Interviewer: The starting design is a 116-residue nanobody against a pyrimidine/purine nucleoside phosphorylase from Pseudomonadota.

The target sequence is: MSDKFDNVSVGKKSNVFFDGKCVSHSVFFPDGSRKTVGVVLPDSQLTFNVGVPELMEITAGECQVKIAGEPAFKTYAAGSSFKVAENSSFDIHTGAGSVDYVCSFGSN

The starting binder is: QLQLVESGGGLVQAGGSMRLSCAASGSISVYGMGWHRQAPGKQRELVAAISNSYTNYDDSVKGRFTISRDNTKNTVYLQMNSLKVEDTAVYYCARDGDGAHEFAYWGQGTQVTVSS

Folding the sequences together gives this model.
Amino acid sequence: MSDKFDNVSVGKKSNVFFDGKCVSHSVFFPDGSRKTVGVVLPDSQLTFNVGVPELMEITAGECQVKIAGEPAFKTYAAGSSFKVAENSSFDIHTGAGSVDYVCSFGSN
Amino acid sequence: QLQLVESGGGLVQAGGSMRLSCAASGSISVYGMGWHRQAPGKQRELVAAISNSYTNYDDSVKGRFTISRDNTKNTVYLQMNSLKVEDTAVYYCARDGDGAHEFAYWGQGTQVTVSS
Repeated sequence: MSDKFDNVSVGKKSNVFFDGKCVSHSVFFPDGSRKTVGVVLPDSQLTFNVGVPELMEITAGECQVKIAGEPAFKTYAAGSSFKVAENSSFDIHTGAGSVDYVCSFGSN
Repeated sequence: QLQLVESGGGLVQAGGSMRLSCAASGSISVYGMGWHRQAPGKQRELVAAISNSYTNYDDSVKGRFTISRDNTKNTVYLQMNSLKVEDTAVYYCARDGDGAHEFAYWGQGTQVTVSS
């Protein structure tokens, strides 16, 4: 897929989680949808609680992810993705490198 | 700050219908919205959620409740049909956080009481 989005508006204020270990910006598309584009910094072990369903696409780097209800962590590298159900959670761990991602909404 | 105000609650007989409204002080069109409820002595639970081409319902309300929204009025609705006594709760409207990964904004709630 392309490494950039065309014809979008970008929210100027950053979304900051866990004292800056994860930072994203909201991106608004002409079709009325929203995504976030973000980074999880190295040496991070974060737990996110999800409201509406999310699709997490890894665009650079790699991480280990454990989705609530699944038995184990799995590796996700650039080009891979995972879904998180509504009102669920996931743990995301990074090693020596950061991981870049795009988060989308509304898919089961 | 975004404000969410629920209305439309009250007393209703079992088997009846009721429509809740949630008015937002700002745009909701690009965000996920949810209706949650909390019965006495229980934890708050997600009842229904809506975003762009997505809706979903807790199993206990499927086929009876419908979530919808009117983006021009910044309003979310919960149509509740075939109400049961166990639907008695305070119902809360919520909006997705700006950065995802949470419902971040909550209304004050509206009481729904279903009598037998």

How does the binder sit?

Designer: The structures are computed, and every effect comes from a prediction about the interface, not a measurement. Numbering is sequential along each chain, with no antibody scheme.

In CDR1, Val30 rests on target Phe28 and Arg34, and Tyr31 also meets that arginine. In CDR2, Tyr54 and Asn56 hydrogen-bond to target Glu86, which framework Leu46 also touches. In CDR3, Asp96 forms a salt bridge with target Arg34, Ala100 meets target Phe105, and His101 lies against target Phe17 and Phe48. Binder Glu102 pairs backbones with target Asn49, and binder Phe103 covers target Gly51 and Val52.

Interviewer: Relative to this start, would A49R be expected to raise or lower binding?

Designer: Lower it, most likely, and by a lot. Ala49 in CDR2 only grazes target Val52 and Glu86, and with arginine the binder has no reliable placement. There may be too little room for a long, charged side chain. The start remains the running best.

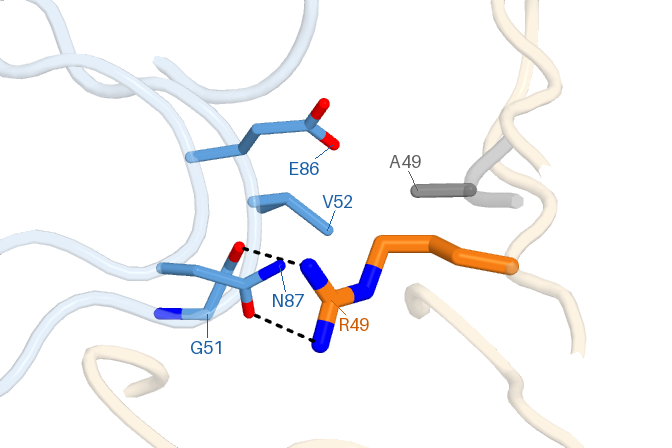
A49R near target Gly51, Val52, Glu86 and Asn87, with the old side chain gray, the new one orange and target residues blue. Dashes in these pictures mark polar contacts in a single prediction; the description keeps to bonds found in a majority of the models.

Interviewer: What is the predicted effect of S51I with H101N?

Designer: Neutral. Binder Ser51 just brushes target Gly106, whereas isoleucine lies against it and target Val52 and Phe105. Binder Asn101 keeps target Phe17 but gives up histidine's contacts with target Phe48, Glu54 and Cys103. A gain and a loss may cancel. Neither swap is kept.

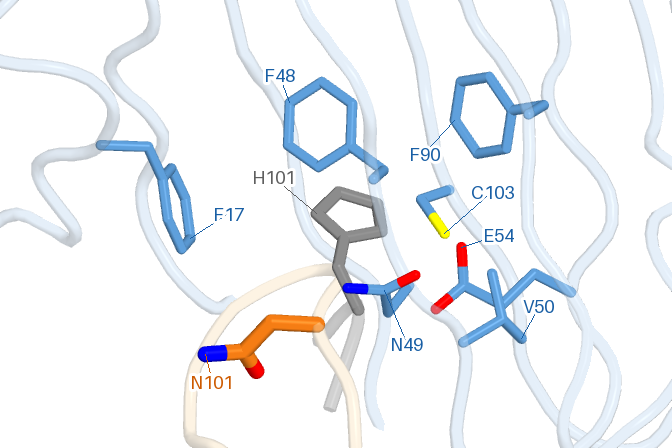
H101N among target Phe17, Phe48, Glu54 and Cys103.

Interviewer: What would you expect A100G to do to binding strength, if anything?

Designer: Probably strengthen it. Binder Ala100 rests on target Phe105, while glycine only skims that ring and target Phe17, Arg34 and Glu54. The contacts don't explain the gain, though the loop may settle more easily. This mutant becomes the running best.

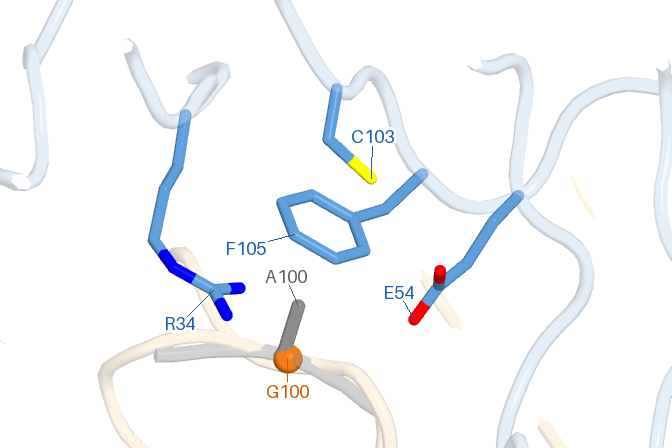
A100G beside target Arg34, Glu54, Cys103 and Phe105.

Interviewer: Is the mutant with V30N and E102G predicted to bind more strongly?

Designer: Yes, it appears to. Binder Asn30 keeps valine's contacts with target Phe28 and Arg34, and its amide adds a hydrogen bond to the backbone of target Gly32. Binder Gly102 retains the backbone pairing with target Asn49, which needs no side chain. Either swap could be responsible, and both carry forward.

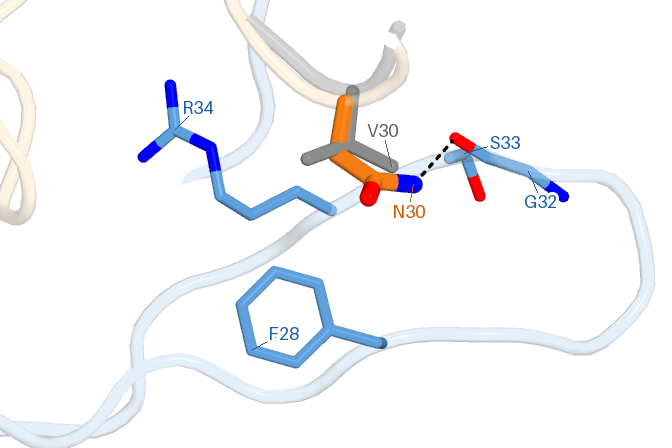
V30N with target Phe28, Gly32, Ser33 and Arg34.

Interviewer: Against the running best, would S51V with G100E be expected to raise or lower binding?

Designer: Raise it, most likely. Binder Val51 replaces serine's glancing contacts with nonpolar packing against target Val52 and Phe105. Binder Glu100 reaches where glycine cannot, hydrogen-bonding to target Ser24, Thr36 and Tyr101, whose hydroxyls suit a carboxylate, and lying along target Phe48, Cys103 and Phe105. Binder His101 loses its bonds to target Glu54 but meets target Phe18. The credit can't be divided, and both swaps join the running best.

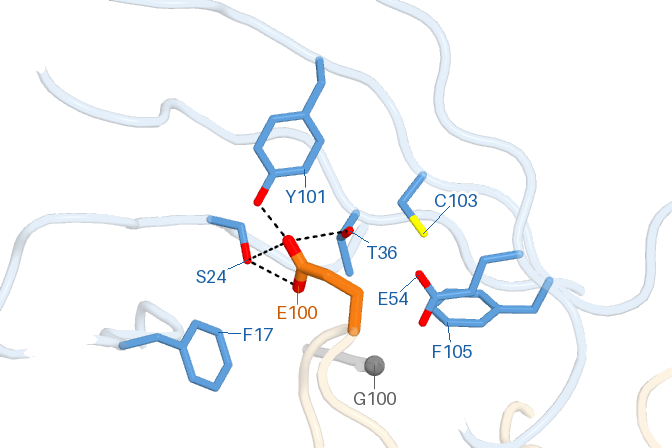
G100E among target Ser24, Thr36, Tyr101, Cys103 and Phe105.

Interviewer: What is the modelled effect of E100F on binding?

Designer: Negative. The ring leans on target Arg34, Val52 and Phe105, but glutamate's hydrogen bonds disappear. This position may need a group able to form such bonds, or the ring may simply fit poorly. Binder Glu100 stays.

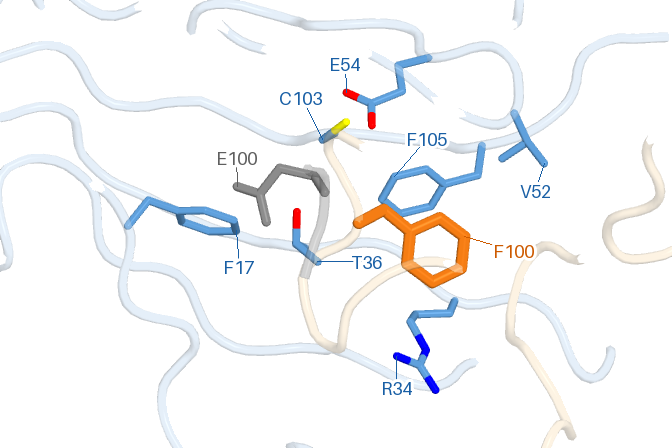
E100F near target Arg34, Thr36, Val52 and Phe105.

Interviewer: What would you expect from N30D together with H101F?

Designer: Much weaker binding is predicted. Binder Asp30 loses the bond to target Gly32, plausibly because aspartate lacks asparagine's donor group, and it stops packing against target Arg34. Binder Phe101 touches the same target phenylalanines as histidine does. That casts suspicion on position 30 without isolating it. Both swaps are dropped.

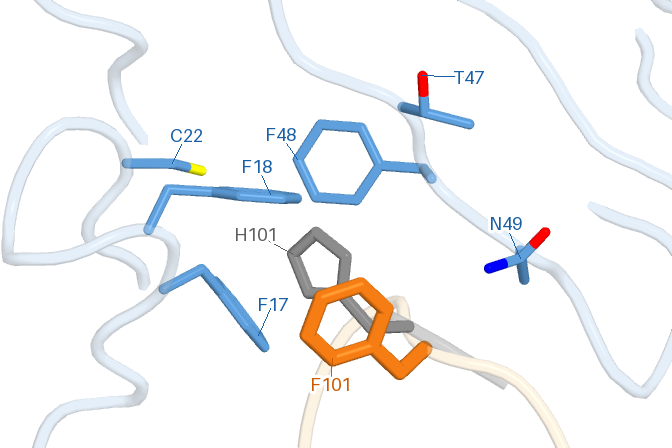
H101F beside target Phe17, Phe18 and Phe48.

Interviewer: Is the mutant with E100S and H101N predicted to bind more strongly?

Designer: No, it appears comparable. Binder Ser100 trades glutamate's hydrogen bonds for one to target Glu54, and binder Asn101 keeps only Phe17 of the target's rings. Both now pair backbones with target Asn49, which may compensate. The running best is unchanged.

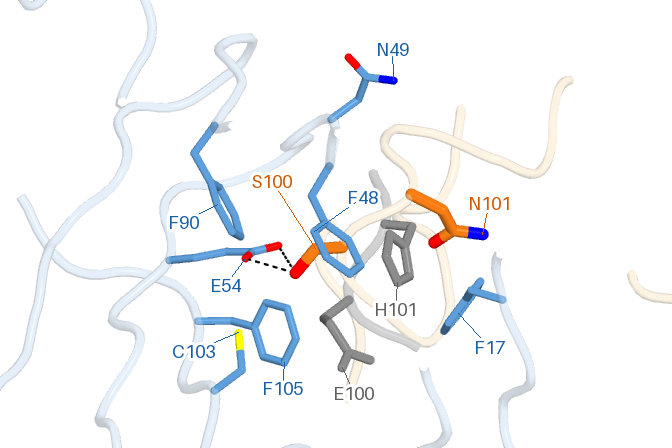
E100S and H101N with target Phe17, Phe48, Asn49 and Glu54.

Interviewer: Would N52L with G102I be expected to raise or lower binding?

Designer: Lower it sharply, most likely. In the running best, Asn52 touches target Ser33 and Gly102 pairs with target Asn49. The mutant can't be placed with confidence, so the cause is unclear. A branched isoleucine might crowd the backbone pairing, but the leucine could also be responsible. Neither is kept.

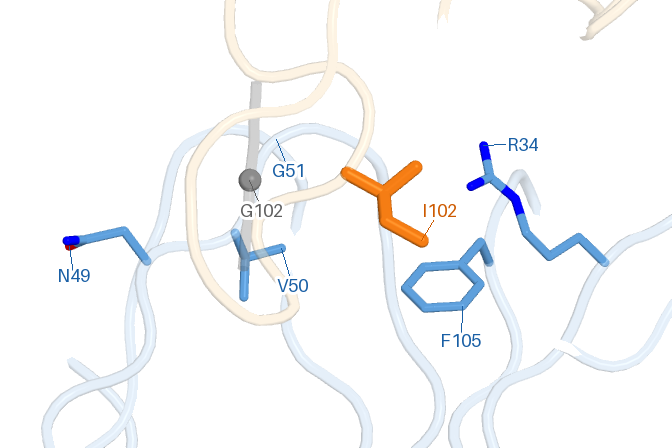
G102I near target Asn49, Val50 and Gly51.

Interviewer: What is the computed effect of G102Q with F103M?

Designer: Negative. Binder Gln102 preserves the pairing with target Asn49, while binder Met103 holds target Gly51 but loses target Val52. A flexible chain may cover that patch less well than a flat ring. Neighboring CDR3 contacts shift too, so neither swap takes sole blame, and both are set aside.

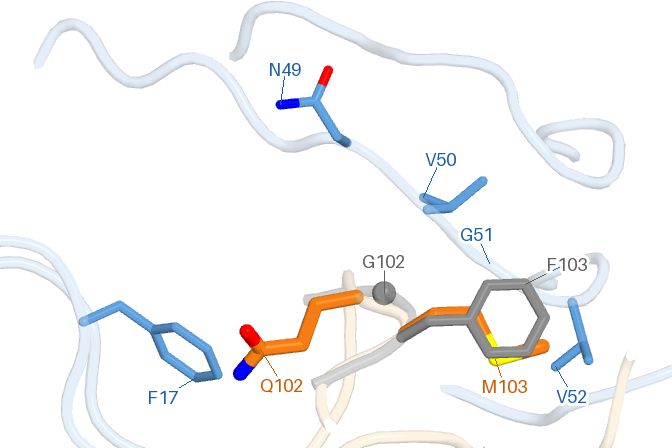
G102Q and F103M along target Asn49, Val50, Gly51 and Val52.

Interviewer: What would you expect S29Q with F103K to do to binding, if anything?

Designer: Probably weaken it greatly. Binder Ser29 hardly reaches target Gly32, whereas binder Phe103 covers target Gly51 and Val52. No dependable pose emerges for the mutant. Putting a charge on that nonpolar patch seems the likelier cause, though that is an inference. The running best stands.

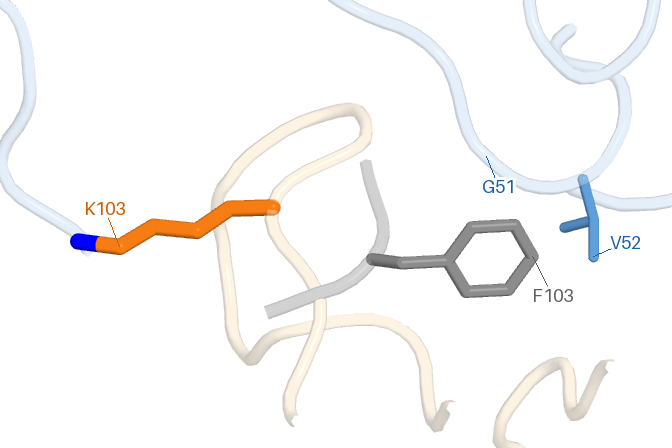
F103K laid onto the earlier design's pose, beside target Gly51 and Val52.

Interviewer: Is the mutant carrying G97L and G99D predicted to bind more strongly?

Designer: No, it is predicted to bind far more weakly. Binder Gly97 grazes target Arg34, and binder Gly99 bonds to it through the backbone. The mutant's position is uncertain. This stretch of CDR3 may need glycine's small size or backbone freedom at one or both sites, and both glycines stay.

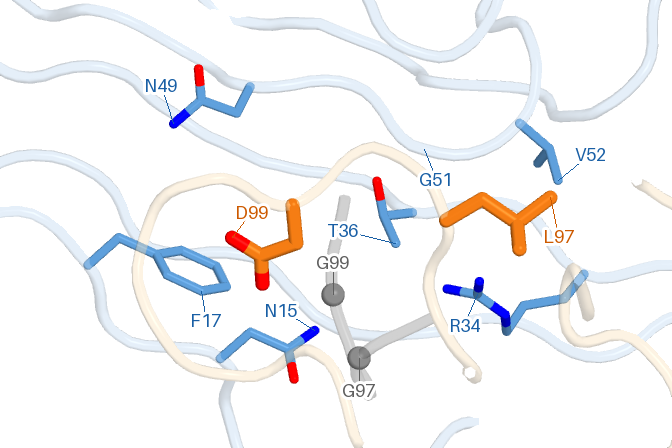
G97L and G99D laid onto the earlier design's pose, near target Asn15, Phe17, Arg34 and Thr36.

Interviewer: Relative to the running best, is N52F predicted to raise or lower binding?

Designer: Lower it, most likely. Binder Asn52 touches target Ser33, and phenylalanine spreads onto target Asp31 and Gly32 as well. That surface is polar, so covering it with a hydrophobic ring may cost more than the added contact returns. Asparagine stays.

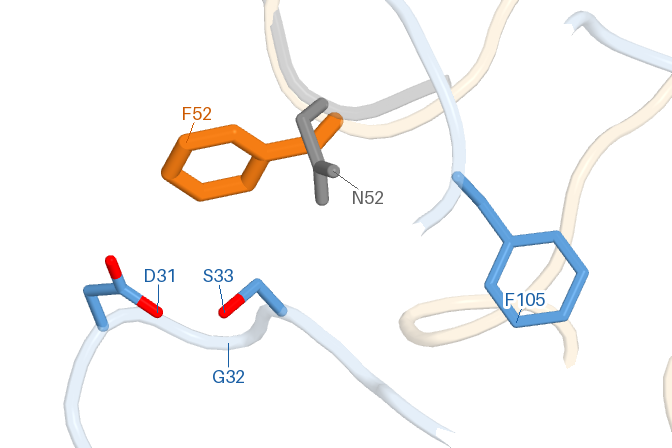
N52F with target Asp31, Gly32 and Ser33.

Interviewer: How is Y54F with F103S predicted to affect binding?

Designer: Negatively, and by a wide margin. Binder Tyr54 rests on target Pro53 and Gly106 and hydrogen-bonds to target Glu86. Phenylalanine lacks its hydroxyl, while serine at binder position 103 removes the ring over target Gly51 and Val52. The mutant has no trustworthy pose, and either loss could matter. Neither swap carries forward.

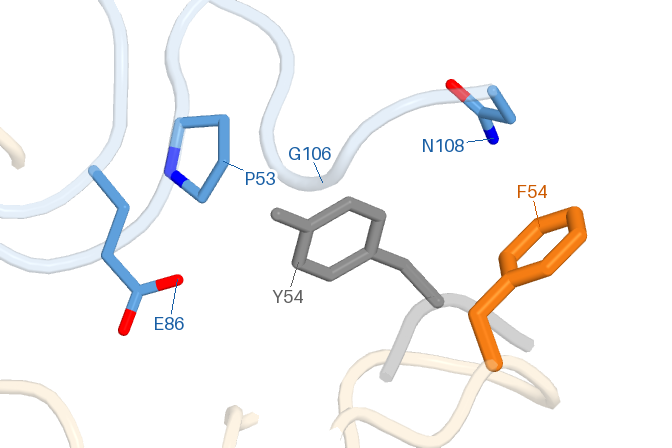
Y54F near target Pro53, Glu86 and Gly106.

Interviewer: What would you expect E100H to do to binding strength?

Designer: Probably nothing much. Histidine keeps the hydrogen bond to target Tyr101 and contact with target Phe48 and Cys103. It loses the bonds to target Ser24 and Thr36 but pairs backbones with target Asn49, while binder Asp96 gains a bond to the backbone of target Val52. The exchange seems even, and glutamate is retained.

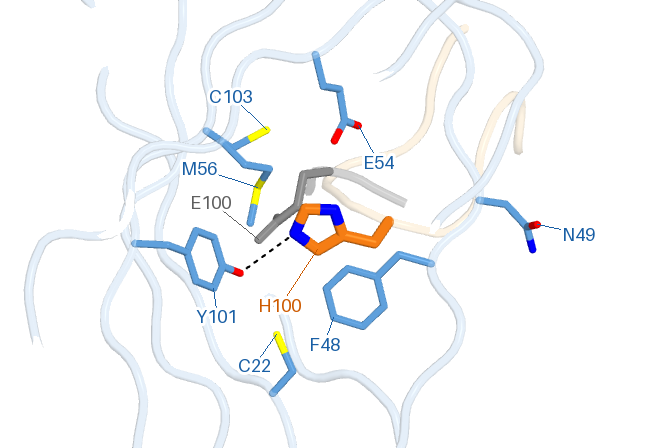
E100H among target Phe48, Asn49, Tyr101 and Cys103.

Interviewer: Is stronger binding predicted for V51K with D96F?

Designer: No, it appears much weaker. In the running best, Val51 sits against target Val52 and Phe105, and Asp96 lightly touches the same area. The mutant can't be positioned reliably. Lysine may bring charge into a nonpolar contact, or phenylalanine may not fit. Both are dropped.

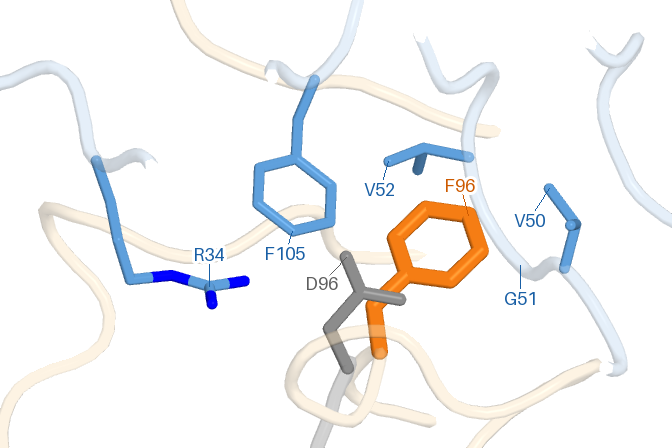
D96F laid onto the earlier design's pose, near target Arg34, Gly51, Val52 and Phe105.

Interviewer: Would N56P be expected to raise or lower binding?

Designer: Neither; it is expected to leave binding about the same. Proline still touches target Glu86 but lacks asparagine's hydrogen bond, and binder Tyr54 loses its bond to that glutamate too. Those bonds may contribute little, or new contacts with target Gly106 and Ser107 may offset them. The swap isn't adopted.

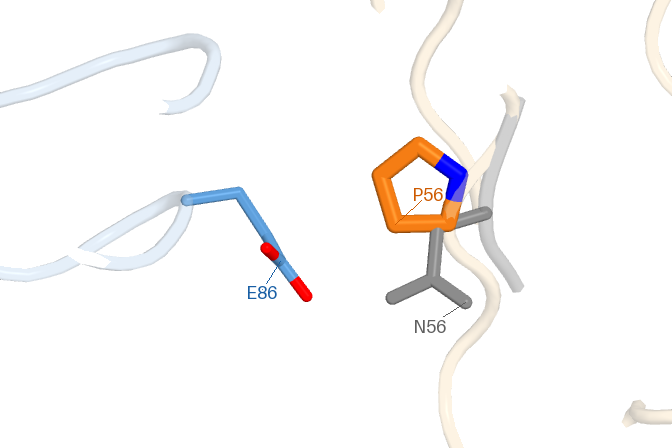
N56P beside target Glu86.

Interviewer: What is the predicted effect of E100S alone?

Designer: Neutral. Serine gives up glutamate's hydrogen bonds, lies against target Phe17, Phe18 and Phe48, and pairs backbones with target Asn49. The loop seems to have an alternative arrangement of similar quality. Since E100S with H101N is also comparable, binder His101 looks replaceable by asparagine in that setting. The running best holds.

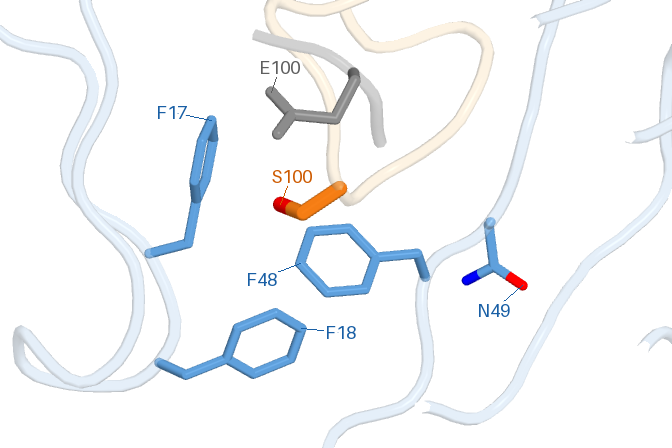
E100S with the old binder laid onto the new pose, near target Phe17, Phe18, Phe48 and Asn49.

Interviewer: Which design comes out best overall?

Designer: The one that differs from the start by V30N, S51V, A100E and E102G. It is predicted to bind far better than the start, and its interface is modelled with confidence.

Its sequence is: QLQLVESGGGLVQAGGSMRLSCAASGSISNYGMGWHRQAPGKQRELVAAIVNSYTNYDDSVKGRFTISRDNTKNTVYLQMNSLKVEDTAVYYCARDGDGEHGFAYWGQGTQVTVSS

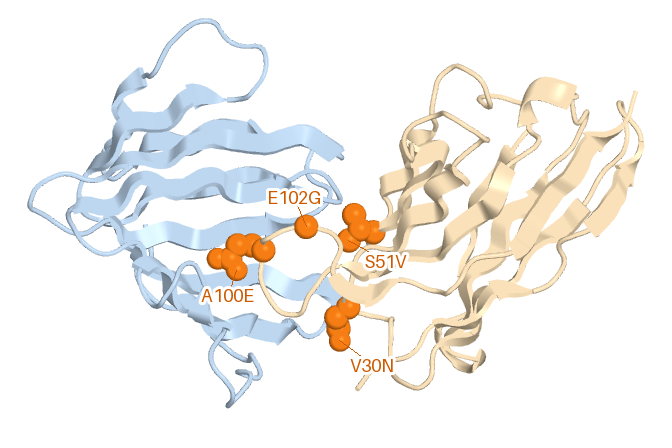
The whole final complex, with the target pale blue, the binder pale orange and side chains that differ from the start as orange spheres.

Interviewer: What does this target want from a binder?

Designer: In CDR3, the predictions favor a polar residue at 100. Glutamate reaches target Ser24, Thr36 and Tyr101, while serine and histidine do about as well through other contacts. They also favor histidine or asparagine at 101 beside target Phe17, glycine at 102 paired with target Asn49, and phenylalanine at 103 over target Gly51 and Val52. Elsewhere in the binder, they favor an amide at 30 for the backbone of target Gly32 and a small nonpolar side chain at 51 for target Val52 and Phe105. Binder position 56 tolerates losing its hydrogen bond.

The predictions disfavor arginine at binder position 49 and phenylalanine at 52 or 100. They also argue against charge at 30, 51 or 103, and against added bulk at 96, 97, 99 or 102. Those last warnings, like the preferences at 30, 51, 102 and 103, rest on paired swaps, so they are less certain for any single position.